# Side-chain changes in a minibinder against At1g16640

Target, the B3 domain-containing protein At1g16640 from Arabidopsis thaliana: MADTGEVQFMKPFISEKSSKSLEIPLGFNEYFPAPFPITVDLLDYSGRSWTVRMKKRGEKVFLTVGWENFVKDNNLEDGKYLQFIYDRDRTFYVIIYGHNMCSEYRDFPQVAVEVDDYENGEEEEDGDDQDKHQ

Starting binder, 92 residues: MKEEIKKLIKKARKYLKNSKMSEETMKIVSVYYMAPLMDKLVDYDMKLAMKMAFKRRNALLGFDIKRRRKLSPEEFKKKAEEFLKDLEEALN

Folding the sequences together gives this model.
Amino acid sequence: MADTGEVQFMKPFISEKSSKSLEIPLGFNEYFPAPFPITVDLLDYSGRSWTVRMKKRGEKVFLTVGWENFVKDNNLEDGKYLQFIYDRDRTFYVIIYGHNMCSEYRDFPQVAVEVDDYENGEEEEDGDDQDKHQ
Amino acid sequence: MKEEIKKLIKKARKYLKNSKMSEETMKIVSVYYMAPLMDKLVDYDMKLAMKMAFKRRNALLGFDIKRRRKLSPEEFKKKAEEFLKDLEEALN
């Protein structure tokens, strides 16, 4: 019943809602420690980091001060998805998935410049039977 | 709310059924139908949202990650319809 995998969530970047702050999904709140961390670090896999403030307003948790710098530094825009992987302490690792509607290739590793025109027996998506991790 | 999500699924499926697929309609589906749908789904049932996002990544991204290429509009339509069907079934 309870998922024992990595503590994570994925959500779209919606510029109208998330340019200045990011709302954490409600189902994620149970994973925050006591005492509630007032700041967290967002890390990418290239070694960059951003310190952002977390604020709790009722049941909702927001990434607030500092989030806008993350948005700017990563050129976040509509069409991108963000995956947050939490260490249960003060660190989120963040992976950005981009189907960039203005420039379709810039935000994927390799995809922006890869023209993979060889064998393309596309059949199905990977990971179909991994739902038991959940 | 579960009913709001079901309404969004119906709207997205209707748009896909009635639209001539092009690069423009892929953007409309991704940004104005799939993204809002996923945003609500993650608040409603984060586990289901994660399951769908990883199982059907290509539909959300408009990209075939395994083959490292962009989906054609026709491929995207098929993948998006599969995503919506699977999600609707999961919600009953």

The site centered on target strands carrying Phe9, Met10, Pro12, Tyr81 and Tyr97, bordered by the charged Lys11, Lys17 and Asp78. The binder met this surface with helices 2 and 3 and the following loop. All structures here were modeled, and all binding outcomes were predicted from those models rather than measured. Each variant was built on the best design so far and compared with it.

## 1. Phe63 to Tyr and Arg67 to Lys

In silico, these two loop changes slightly improved affinity over the starting design, and both were carried forward. Tyr63 lay against target Phe108 as the phenylalanine had. Arg67 had grazed target Glu122 and Glu123, whereas Lys67 found no lasting partner. The binder shifted on the target, and the contacts did not explain the gain.

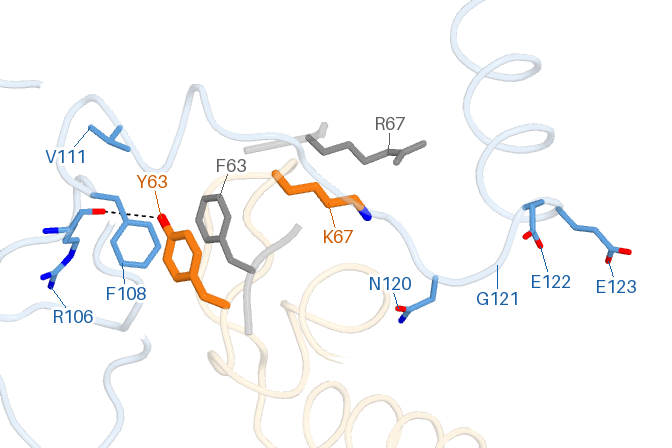
Phe63 to Tyr and Arg67 to Lys near target Phe108, Glu122 and Glu123, with old side chains gray, new ones orange and target residues blue. Dashes in these pictures mark polar contacts in a single prediction; a bond that most other predictions lack is treated as absent in the text.

## 2. Lys55 to Tyr and Leu61 to Phe

These helix 3 changes were predicted to make an inferior binder and were dropped. Tyr55 lost the lysine's faint contact with target Tyr118 and Glu119. Leu61 had rested on target Tyr81 and Tyr97; Phe61 kept Tyr81 and made a backbone hydrogen bond to target His99. As the binder moved, its Asp39 lost a salt bridge to target Lys17 and its Met38 left target Pro12, which may explain the decline.

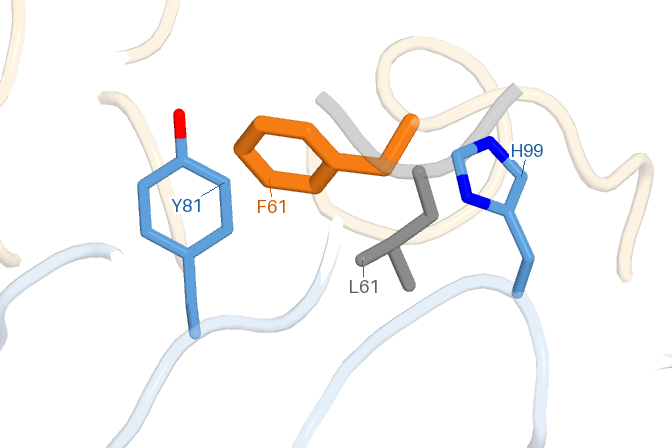
Leu61 to Phe beside target Tyr81 and His99, with the old binder overlaid on the new pose.

## 3. Arg56 to His

Given histidine at position 56, the binder was expected to bind about as well as before, and the change was not kept. Neither side chain at this helix 3 position held a stable contact with the target. New contacts elsewhere, including binder Ala53 with target Met10, brought no apparent benefit.

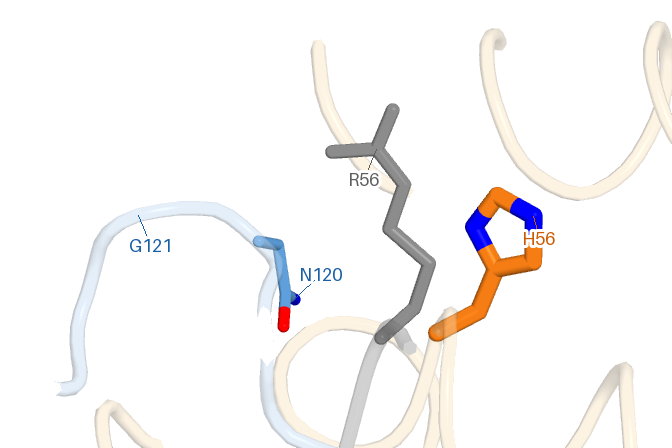
Arg56 to His, shown with target Asn120 and Gly121.

## 4. Asp39 to Ile and Tyr63 to Glu

Assessed against the target, this variant showed a large loss in predicted affinity and was discarded. Asp39, on helix 2, had formed salt bridges with target Lys11 and Lys17 while touching Pro12 and Ile14, and binder Tyr63 had leaned on target Phe108. The variant could not be placed reliably, so its contacts were unknown. Isoleucine cannot pair with lysine's charge and glutamate lacks an aromatic face, so either change could have contributed.

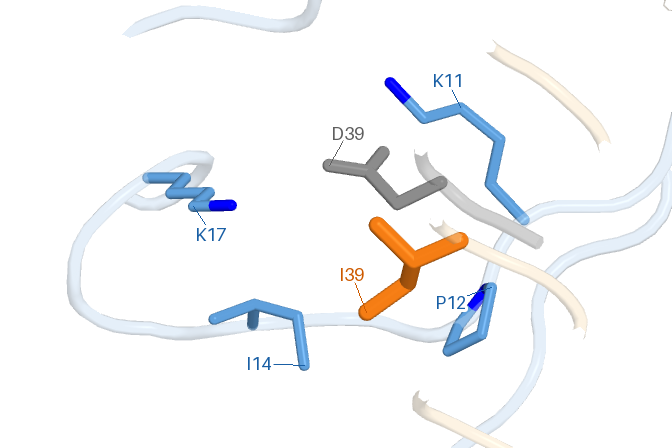
Asp39 to Ile, shown with target Lys11, Pro12, Ile14 and Lys17.

## 5. Val31 to Arg and Leu60 to Met

Our calculations indicated that this pair strongly disfavored complex formation, and it was set aside. On helix 2, Val31 had touched target Asp78; Arg31 added a salt bridge to it and reached target Met101. On helix 3, Met60 kept the leucine's contact with target Tyr81 and added Met10. These seemingly useful additions did not account for the loss, and neither change was tested alone.

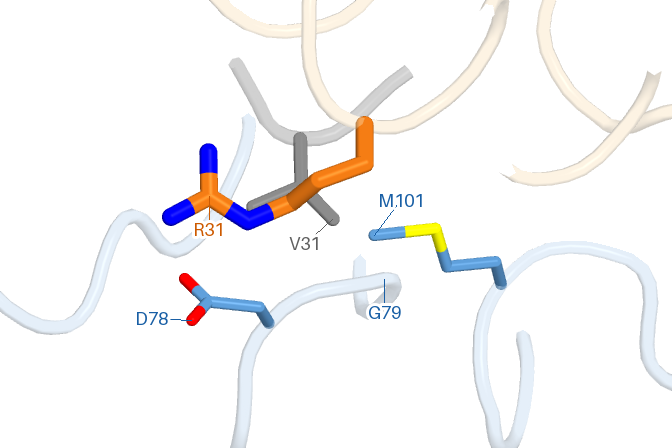
Val31 to Arg beside target Asp78, Gly79 and Met101.

## 6. Lys55 to Leu and Arg56 to Gln

This variant's computed affinity was on par with the best design so far, which stayed in place. Leu55 met target Gly121 instead of brushing Tyr118 and Glu119, and Gln56, like the arginine, had no regular partner. The two positive charges therefore seemed dispensable.

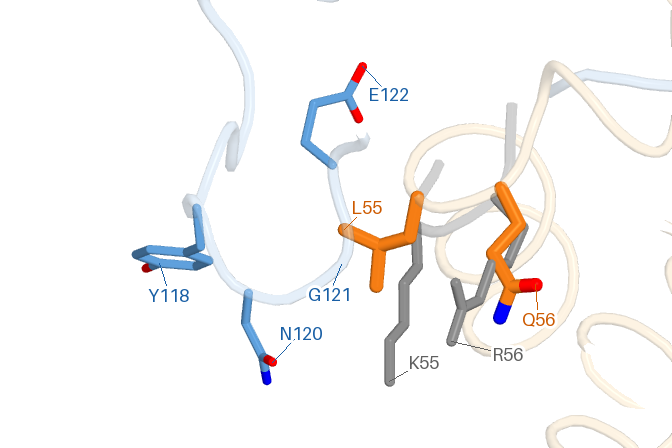
Lys55 to Leu and Arg56 to Gln near target Tyr118, Asn120, Gly121 and Glu122.

## 7. Lys55 to Tyr and Arg56 to Asn

In terms of predicted binding, these changes left the binder level with the best design so far, and neither was retained. The lysine's light contact with target Tyr118 and Glu119 disappeared, and neither new residue engaged the target consistently. This again suggested that both positions lay outside the main interface.

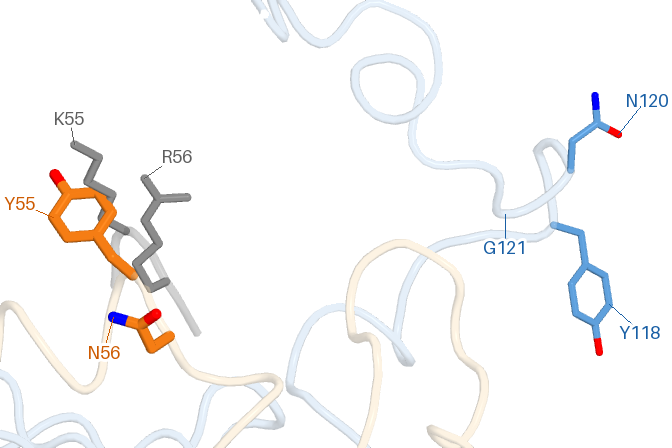
Lys55 to Tyr and Arg56 to Asn, shown with target Tyr118, Asn120 and Gly121.

## 8. Val31 to Gln and Lys55 to Arg

With these changes the binder was expected to bind much as before, so they were not adopted. Position 31 traded its packing against target Asp78 for a hydrogen bond to Asn100, and binder Arg55 settled against target Asp117 and Tyr118. Meanwhile, binder Met38 left target Pro12 and Tyr81, and binder Asp39 lost its salt bridge to target Lys11. Gains and losses may have canceled.

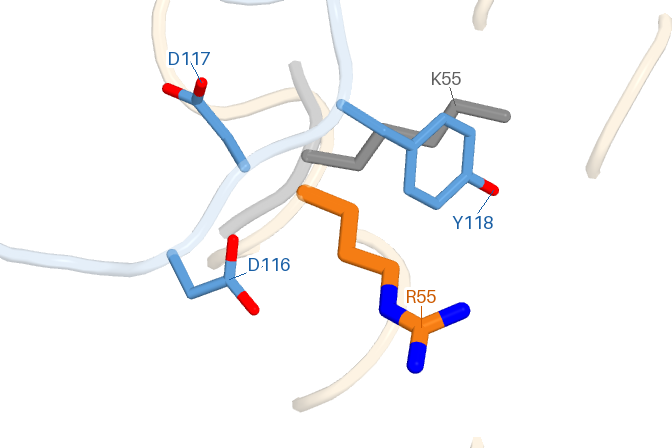
Lys55 to Arg beside target Asp116, Asp117 and Tyr118.

## 9. Asn58 to Asp and Arg68 to Gly

Modeled against the target, this variant gained affinity and became the best design so far. Neither position 58 on helix 3 nor position 68 in the loop had a persistent target contact, before or after. The binder repositioned, bringing its Val42 against target Lys11. An indirect effect, perhaps through altered charge or loop flexibility, was plausible, but the contacts gave no clear cause.

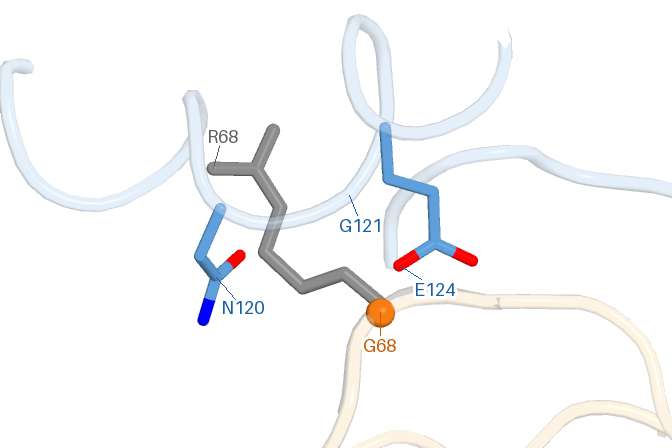
Arg68 to Gly with target Asn120, Gly121 and Glu124, the old binder overlaid on the new pose.

## 10. Arg57 to Leu

Our calculations indicated that leucine at position 57 slightly favored complex formation, and it was kept. Both the old and new side chains on helix 3 lay against target Tyr97. Leucine may have suited that ring better because it offered a compact nonpolar surface without bringing a charge into the interface.

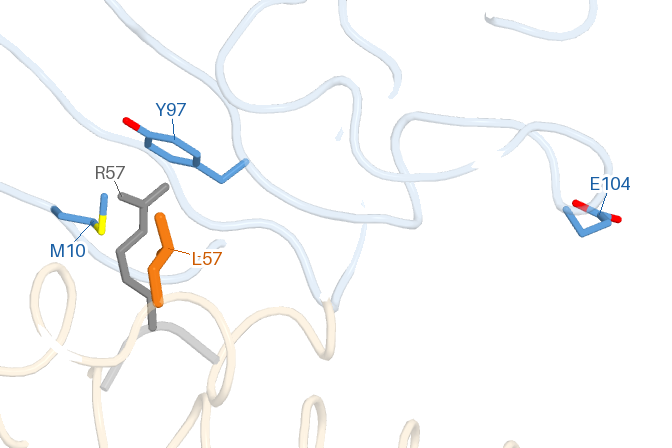
Arg57 to Leu, shown with target Met10, Tyr97 and Glu104.

## 11. Arg69 to Leu

In silico, affinity with leucine at position 69 roughly matched the best design so far, and arginine stayed. Neither residue at this loop position maintained contact with the target. A salt bridge appeared between binder Lys27 and target Glu104 as the pose moved, without evident advantage.

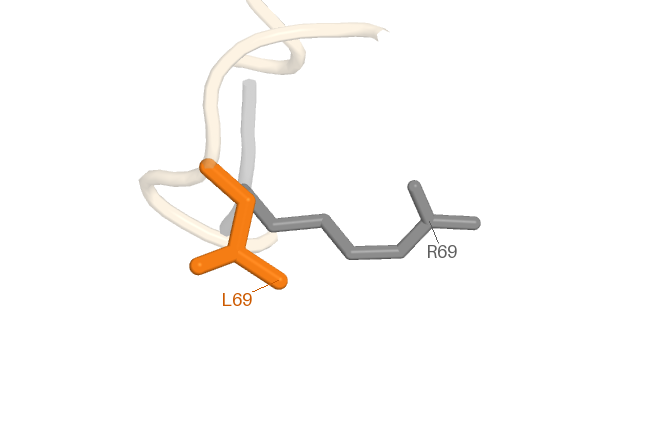
Arg69 to Leu, with the old binder overlaid on the new pose and no target residue near enough to draw.

## 12. Ala53 to Phe and Arg56 to His

Together these changes were predicted to make a superior binder, and both were carried forward. Ala53, on helix 3, had only skimmed target Met10, whereas Phe53 packed against Met10, Tyr81 and Tyr97. Binder Met38 and Val42 also reached target Met10, although a few other contacts lapsed.

Position 56 still had no steady partner, and histidine there had been neutral in variant 3. Phe53 was thus the likelier cause, its ring presumably filling hydrophobic space that alanine had left open.

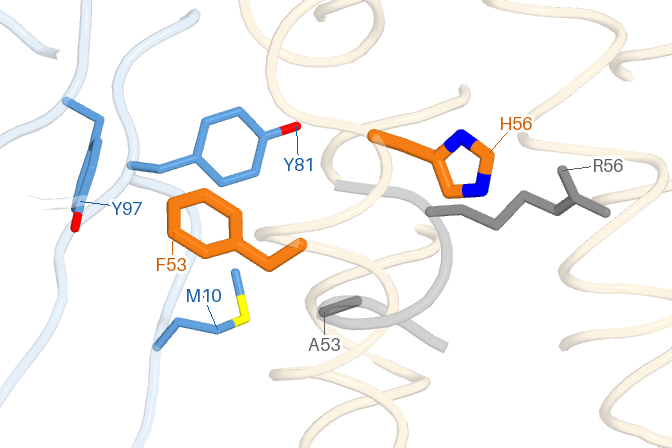
Ala53 to Phe and Arg56 to His, shown with target Met10, Tyr81 and Tyr97.

## 13. Met50 to Leu and Leu61 to Phe

Given this pair, the binder was expected to bind about equally well, and the best design so far stood. Leu50 kept the methionine's contacts with target Gln8 and Met10 but lost Phe9. Phe61 stayed on target Tyr81 and Tyr97 and exchanged Phe108 for Gly98 and Met101. Binder Leu57 and Leu60 came away from those tyrosines, so packing appeared to be redistributed without net gain.

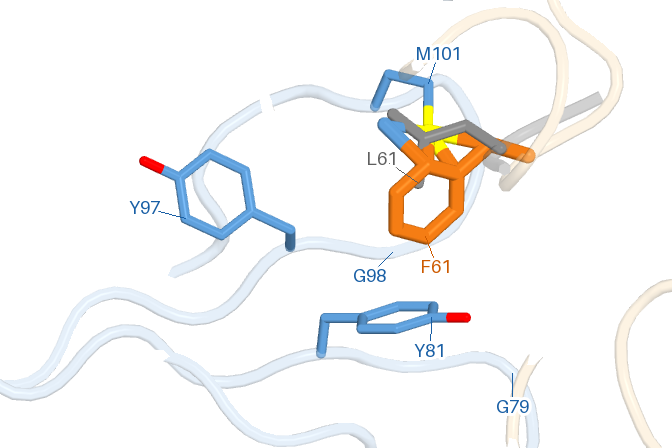
Leu61 to Phe among target Tyr81, Tyr97, Gly98 and Met101, with the old binder overlaid on the new pose.

## 14. Ala35 to Trp and Met46 to Phe

Evaluated against the target, this variant suffered a large loss in computed affinity and was dropped. Ala35, on helix 2, had lightly touched target Pro12, Ile14 and Tyr81. Trp35 pressed against these and their neighbors and hydrogen-bonded to the target backbone at Phe13 and Lys80. Phe46 kept the methionine's contacts with target Phe9, Gly27 and Phe28, adding Pro25. However, binder Val31 left target Asp78, and binder Met38 left target Met10 and Tyr81, suggesting that the added bulk displaced existing packing.

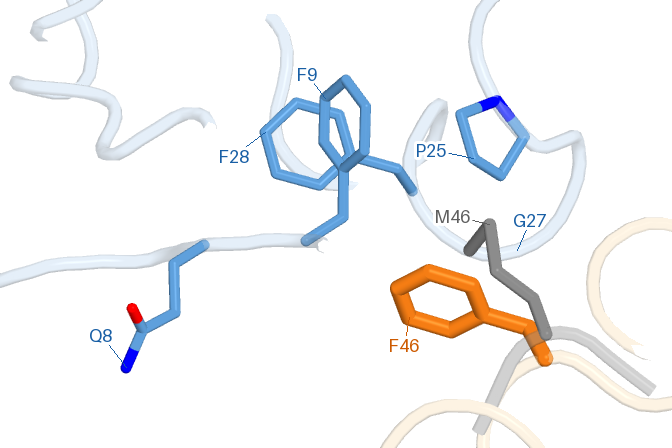
Met46 to Phe near target Phe9, Pro25, Gly27 and Phe28, with the old binder overlaid on the new pose.

## 15. Ala35 to Trp

Our calculations indicated that tryptophan at position 35 strongly disfavored complex formation even alone, so alanine remained. This time the ring lay against target Asp78, Gly79, Tyr81, Met101 and Tyr105. Binder Val31 again left target Asp78, and binder Asp39 lost its salt bridge to target Lys11. The large ring probably could not fit without unseating helix 2, which may also explain variant 14.

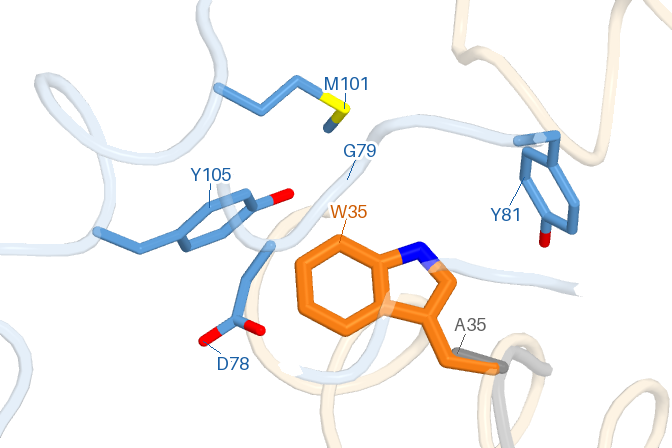
Ala35 to Trp among target Asp78, Tyr81, Met101 and Tyr105, with the old binder overlaid on the new pose.

## 16. Leu60 to Arg

With arginine at position 60, modeled affinity declined slightly, and leucine was retained. Arg60 still touched target Tyr81, but binder Leu61 lost that ring and binder Tyr63 left target His99. A long, charged side chain may have disturbed this largely nonpolar packing, and new salt bridges from binder Lys7 and Lys11 to the target's acidic tail apparently did not compensate.

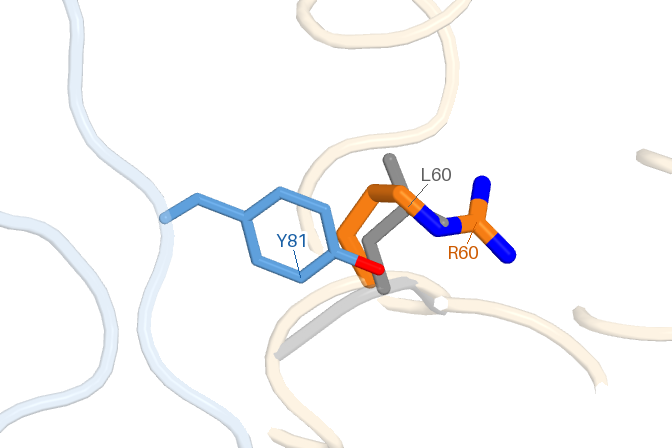
Leu60 to Arg beside target Tyr81, with the old binder overlaid on the new pose.

## The final design

Variant 12 was the best overall and was predicted to bind far better than the start. It combined Ala53 to Phe, Arg56 to His, Arg57 to Leu, Asn58 to Asp, Phe63 to Tyr, Arg67 to Lys and Arg68 to Gly, and its interface was modeled with confidence.

Final sequence: MKEEIKKLIKKARKYLKNSKMSEETMKIVSVYYMAPLMDKLVDYDMKLAMKMFFKHLDALLGYDIKKGRKLSPEEFKKKAEEFLKDLEEALN

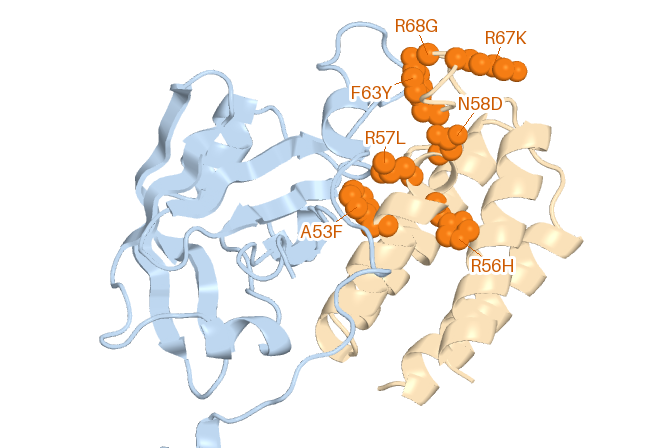
The whole final complex, with the target pale blue, the binder pale orange and side chains that differ from the start as orange spheres.

## What this target wants from a binder

The predictions favored hydrophobic coverage of target Met10, Tyr81 and Tyr97. Binder helix 3 supplied it through aromatic rings at positions 53 and 54 and leucines at 57, 60 and 61, while its Met46 and Met50 covered the area around target Phe9. On helix 2, the favored design had nonpolar Met38 and Val42 against target Met10, a small residue at 35, and an acidic Asp39 paired with target Lys11 and Lys17. Binder positions 55, 56 and 69 appeared tolerant of substitution.

The predictions argued strongly against tryptophan at binder position 35 and mildly against arginine at 60. They also strongly disfavored Ile39 with Glu63, and Arg31 with Met60, though only as pairs. Extra contacts alone were a poor guide: the models favored added bulk where there seemed to be room for it, and disfavored it where helix 2 lost its packing or salt bridges as a result.